The target is a DUF1476 domain-containing protein from Methylobacterium.

Target sequence: MLKAFEERERAAELLFVRGEEMRFAAHCYAVRSLAAYAMRKLGVDGQTSEAYARALIATLIEGVADDEALITRVQADLAANGVDVPLAELRIELMRSTAQTAGAAGLMSAELNQSSRSQPVV

Starting binder sequence: GPETRRIVAGMSIGQLHRAFKTVQRQIQALRRLENRAEAAGDHEAAADYAEQASQLVDVGLEIVDRVKEIADEARQ

Here is the predicted structure of the unmutated complex.
Amino acid sequence: MLKAFEERERAAELLFVRGEEMRFAAHCYAVRSLAAYAMRKLGVDGQTSEAYARALIATLIEGVADDEALITRVQADLAANGVDVPLAELRIELMRSTAQTAGAAGLMSAELNQSSRSQPVV
Amino acid sequence: GPETRRIVAGMSIGQLHRAFKTVQRQIQALRRLENRAEAAGDHEAAADYAEQASQLVDVGLEIVDRVKEIADEARQ
Repeated sequence: MLKAFEERERAAELLFVRGEEMRFAAHCYAVRSLAAYAMRKLGVDGQTSEAYARALIATLIEGVADDEALITRVQADLAANGVDVPLAELRIELMRSTAQTAGAAGLMSAELNQSSRSQPVV
Repeated sequence: GPETRRIVAGMSIGQLHRAFKTVQRQIQALRRLENRAEAAGDHEAAADYAEQASQLVDVGLEIVDRVKEIADEARQ
């Protein structure tokens, strides 16, 4: 228990150190989660779901799309397979996944840094 | 490949983030060269640029996979 707690604190500290790094990590994870969400609606197996997740991440790597373009592509892919999902639902799911991932570590980061206004260096 | 996996295994989130942005810039540059070669009718050069970009996408996928591993460890 104590060792597991210390490892969780260390991992949270790594994510805590930089807001931009935290947003990057949360976004990568959230895109994978969105892909899994979409594939659950189609009832595909895990291998197909993983292949889809990698295809979505490839568009992220290519730098072609903001979040709106990404969820629009997911909507079109679902529609092509006979499943209509409102764009707003997909947007909410992406936001939820981002916040959920960031919340586990990022809330501790935000709470500790609120009194000090620091700017991300881009 | 296996070499990329070894390199990213030792990277922090900050290093992975910087590597990811570098890979993105390199892919975008290759896509511009690919488009220029295609417009000039140089399909062999265009294919070479596309292959190089494809290899960099694979590197980016390894970076994202490593980010997921770190995040999964943090959640346990």

All structures and binding changes described here are computational predictions, not experimental observations.

## Design 1: F20→E

F20→E, in the binder's second helix, is predicted to bind much worse than the starting design. The phenylalanine lies against target residues F24, L60 and I61, whereas glutamate reaches only F24. The likely cost is twofold: hydrophobic contact is lost, and a charge is placed on a nonpolar patch.

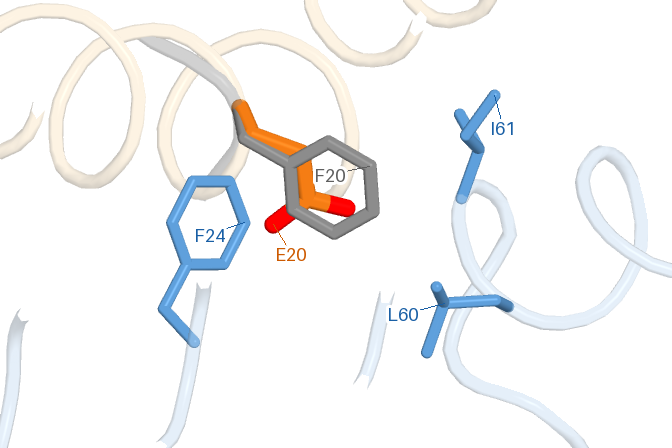
F20→E near target F24, L60 and I61, with the old binder overlaid on the new pose, the old side chain gray, the new one orange and target residues blue. In every panel, a dashed line is a polar contact in that particular model; the text follows the consensus of the predictions, so the two can differ.

## Design 2: S12→T

With S12→T, predicted binding is essentially unchanged. Neither serine nor threonine at this binder loop position makes a lasting contact with the target. Binder V67 picks up target C28, without evident benefit, and the starting design remains the running best.

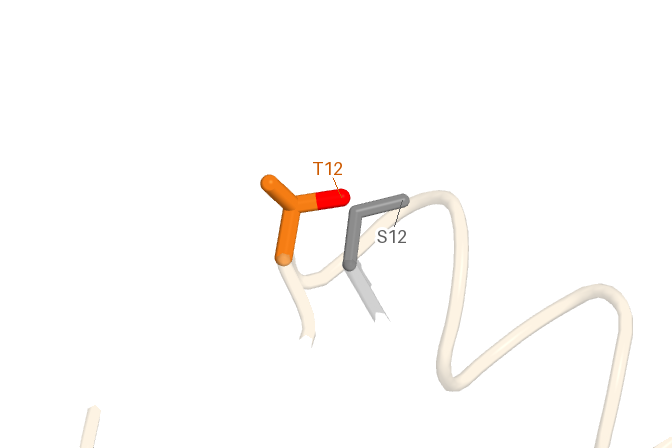
S12→T, with no target residue near enough to draw.

## Design 3: I27→E

I27→E is expected to reduce affinity sharply. In the binder's second helix, I27 rests against target E62. The mutant cannot be placed on the target with confidence, so its contacts are unknown, but repulsion between two neighboring glutamates is a plausible cause.

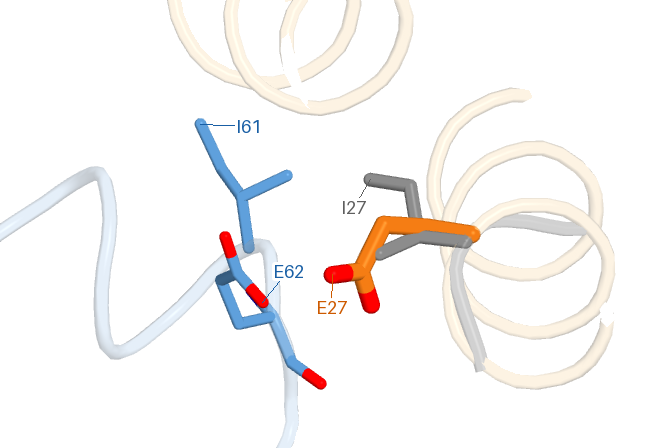
I27→E near target I61 and E62, with the variant overlaid on the earlier design's pose.

## Design 4: L16→Y

Predicted binding is weaker with L16→Y. Both side chains only graze target F24 from the binder's second helix, and the changes appear elsewhere. Binder H17 loses target E20, and binder D58 replaces D65 as the salt-bridge partner of target R54. Binder Q24 and V67 also gain contacts, so this mixed picture does not clearly explain the decline.

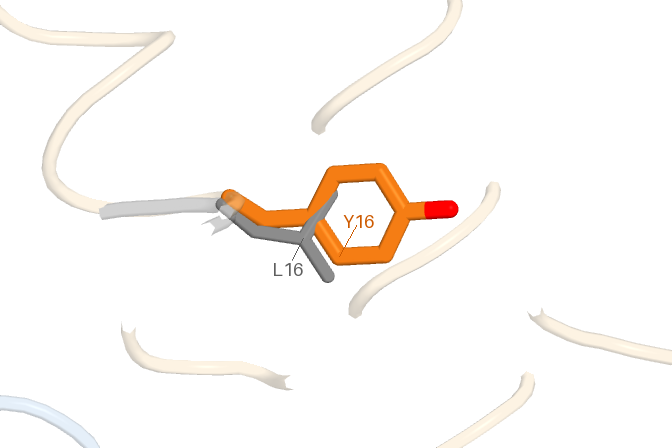
L16→Y, with the old binder overlaid on the new pose and no target residue near enough to draw.

## Design 5: V64→L

V64→L, in the binder's third helix, is predicted to impair binding. Valine sits against target C28 and I57. Leucine keeps C28 and reaches F24 and I61, but gives up I57. Since both side chains are hydrophobic, shape probably matters here, with compact valine fitting better.

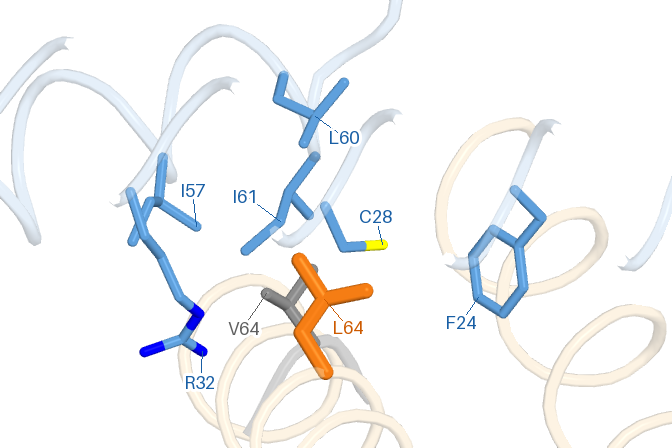
V64→L among target F24, C28, R32, I57, L60 and I61.

## Design 6: Q24→N

The Q24→N design is predicted to bind far worse. From the binder's second helix, Q24 hydrogen-bonds to the backbone of target L60 and leans on I61. No reliable bound structure emerges for the mutant. Asparagine has the same amide group but is one carbon shorter, so it may fall short of that backbone.

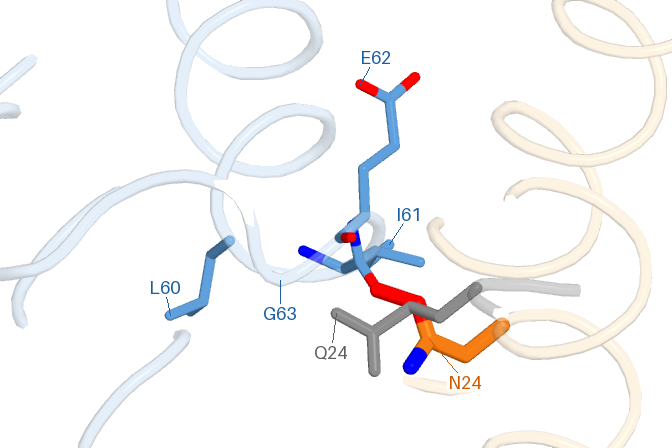
Q24→N beside target L60, I61, E62 and G63.

## Design 7: R31→V

R31→V greatly weakens predicted binding. Arginine, farther along the binder's second helix, forms a salt bridge with target E62, and valine has neither the charge nor the reach to replace it. The mutant's placement is uncertain, but together with I27→E, the result suggests that the binder needs to complement E62's negative charge.

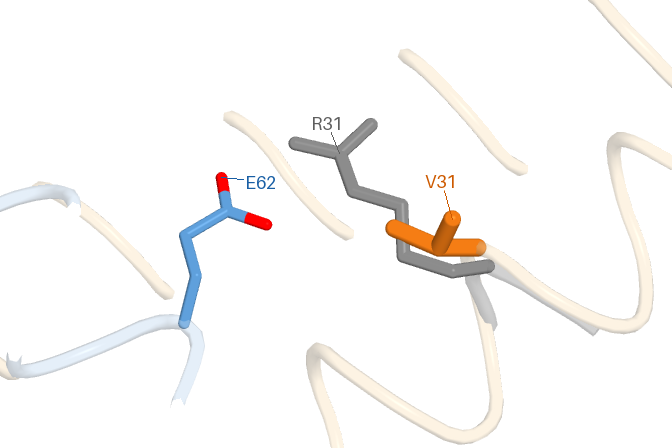
R31→V near target E62, with the variant overlaid on the earlier design's pose.

## Design 8: V67→M

For V67→M, predicted binding is strongly reduced. V67, in the binder's third helix, nestles against target F24 and A25. There is no trustworthy model of the methionine complex, though a longer side chain could crowd a place where the helices approach closely.

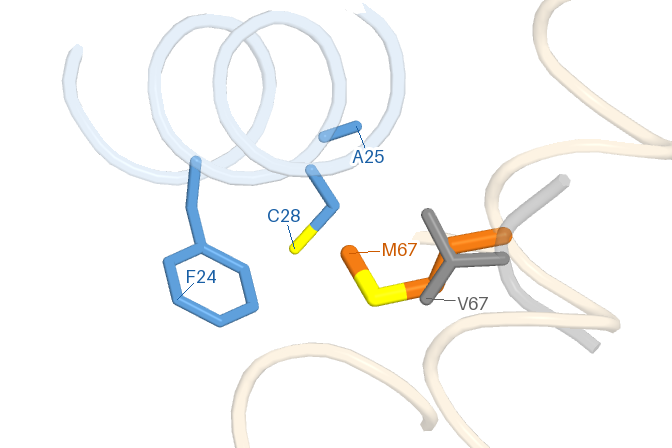
V67→M beside target F24, A25 and C28.

## Design 9: D58→E

D58→E is expected to enhance affinity. Aspartate at this position in the binder's third helix has no stable target contact, while the longer glutamate just reaches target R54. Bringing the opposite charges closer may help, although the contact is marginal. Elsewhere, binder I13 gains target A25, and binder Q24 shifts its packing from target I61 to G63. This design becomes the running best, and E58 is carried forward.

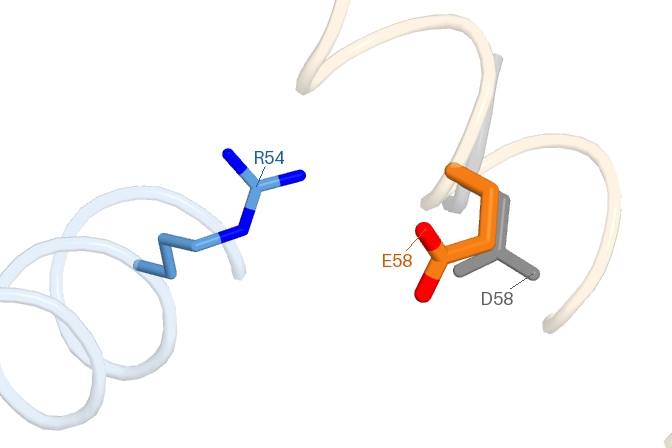
D58→E near target R54.

## Design 10: Q24→M

Q24→M is predicted to bind much worse than the running best. There, binder Q24 hydrogen-bonds to the backbone of target L60 and I61 and touches G63. Methionine is similar in length but cannot donate those bonds, and the resulting complex is too uncertain to interpret. Taken with Q24→N, this suggests that the position needs both glutamine's reach and its amide.

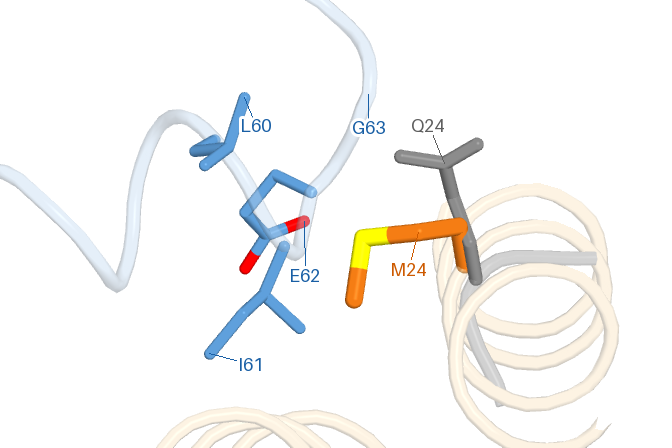
Q24→M near target L60, I61, E62 and G63, with the variant overlaid on the earlier design's pose.

## Design 11: L16→Q

Predicted binding is far weaker with L16→Q. Like leucine, glutamine only brushes target F24. Binder I13 loses target A25 and binder D72 loses a hydrogen bond to target Y29, while other contacts shift or form. Because tyrosine also fares poorly here, leucine may support the binder's own helix packing, something the interface contacts cannot establish.

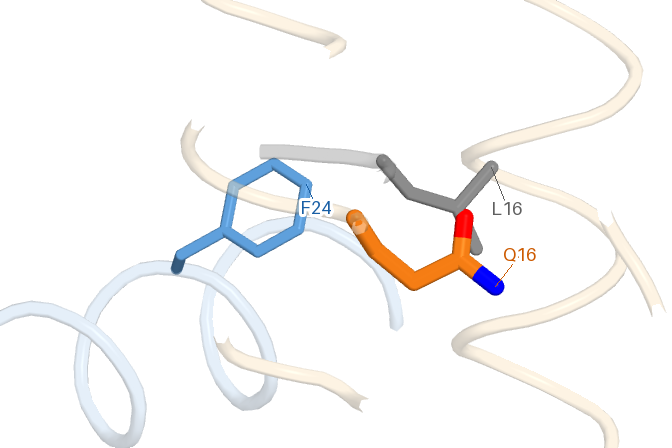
L16→Q near target F24.

## Design 12: V64→K

V64→K is predicted to impair binding severely. It replaces the valine lying against target C28 and I57 with a long, charged side chain, and no dependable binding arrangement is found. As with leucine, extra length probably fits poorly, and burying a charge would add a further penalty.

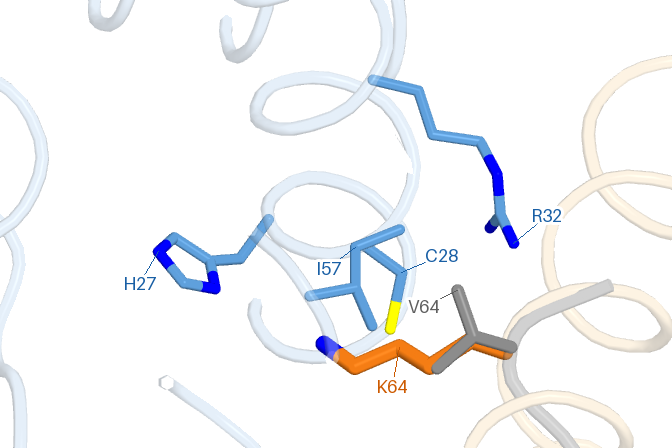
V64→K among target H27, C28, R32 and I57.

## Design 13: L61→F

With L61→F, predicted binding is improved. In the binder's third helix, leucine contacts target R54, I57 and I61. Phenylalanine keeps all three and adds A58, which binder V57 no longer touches. The broad ring probably covers this largely nonpolar surface more fully. F61 joins E58 in the running best.

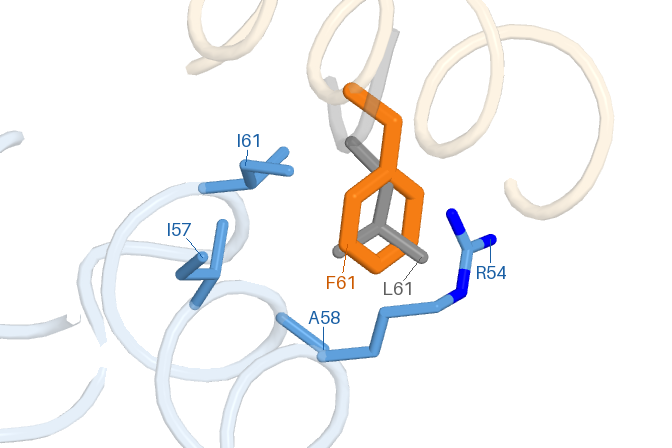
L61→F against target R54, I57, A58 and I61.

## Design 14: S12→T

On the updated running best, S12→T leaves predicted binding about the same. Neither loop residue engages the target consistently, and binder A71 loses its contact with target Y29 at no apparent cost. Serine is retained.

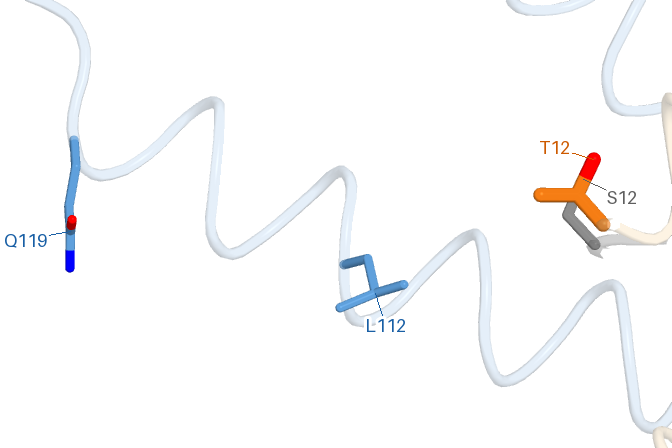
S12→T with target L112 and Q119.

## Design 15: K68→Q

K68→Q makes little difference to predicted binding. Lysine, in the binder's third helix, lies along target Y29 and R32, while glutamine touches only Y29. Removing a positive charge near R32 may offset the lost packing. The running best stays as it is.

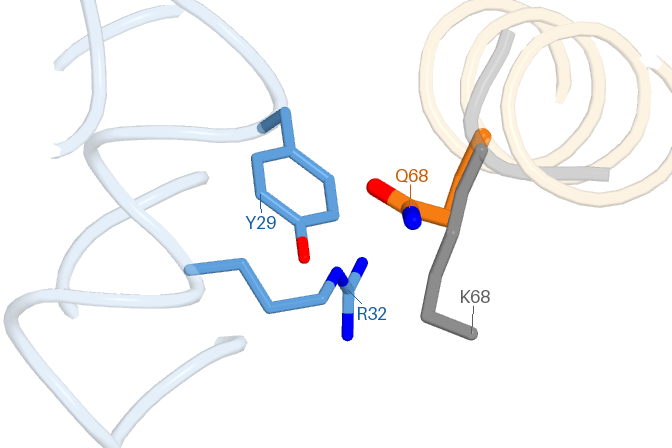
K68→Q beside target Y29 and R32.

## Design 16: K68→L

The K68→L design is predicted to bind better. Leucine keeps lysine's contacts with target Y29 and R32 and adds C28. Nearby, binder V64 gains target I61, and binder D65 and D72 form salt bridges with target R54 and R32, respectively, although binder A71 loses Y29. Since glutamine also removes the charge but brings no gain, the improvement probably depends on leucine's hydrophobic packing. L68 is kept.

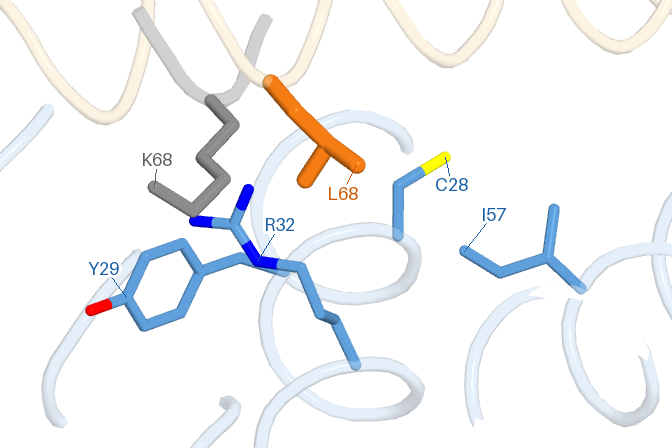
K68→L among target C28, Y29, R32 and I57.

## What the target wants from a binder

The best design overall carries D58→E/L61→F/K68→L and is predicted to bind much better than the starting design.

Final binder sequence: GPETRRIVAGMSIGQLHRAFKTVQRQIQALRRLENRAEAAGDHEAAADYAEQASQLVEVGFEIVDRVLEIADEARQ

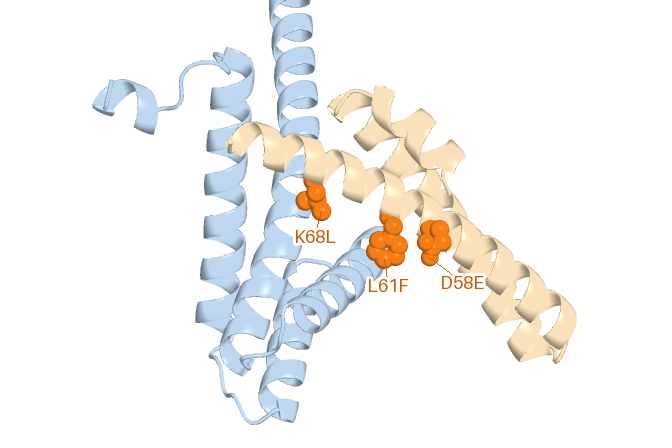
The final complex, with the target pale blue, the binder pale orange and the mutated side chains E58, F61 and L68 as orange spheres.

The predictions favor a hydrophobic center with side chains sized to each site. Binder F20 covers target F24, L60 and I61, and binder F61 spreads over target R54, I57, A58 and I61. Leucine suits binder position 68, against target C28, Y29 and R32. Binder positions 64 and 67, facing the target surface around C28, favor compact valine.

Around this center, the predictions favor well-placed polar groups: binder Q24 to reach the backbone of target L60, binder R31 to pair with target E62, and glutamate at binder position 58 near target R54. Binder D65 and D72 also pair with target arginines in the final model, though neither is tested by mutation.

The changes to avoid, according to the predictions, are charges at binder positions 20 and 64, an acid at 27 beside target E62, longer side chains at 64 or 67, and the loss of Q24 or R31. Binder L16 is also best retained despite its slight target contact, whereas loop position 12 accepts either serine or threonine.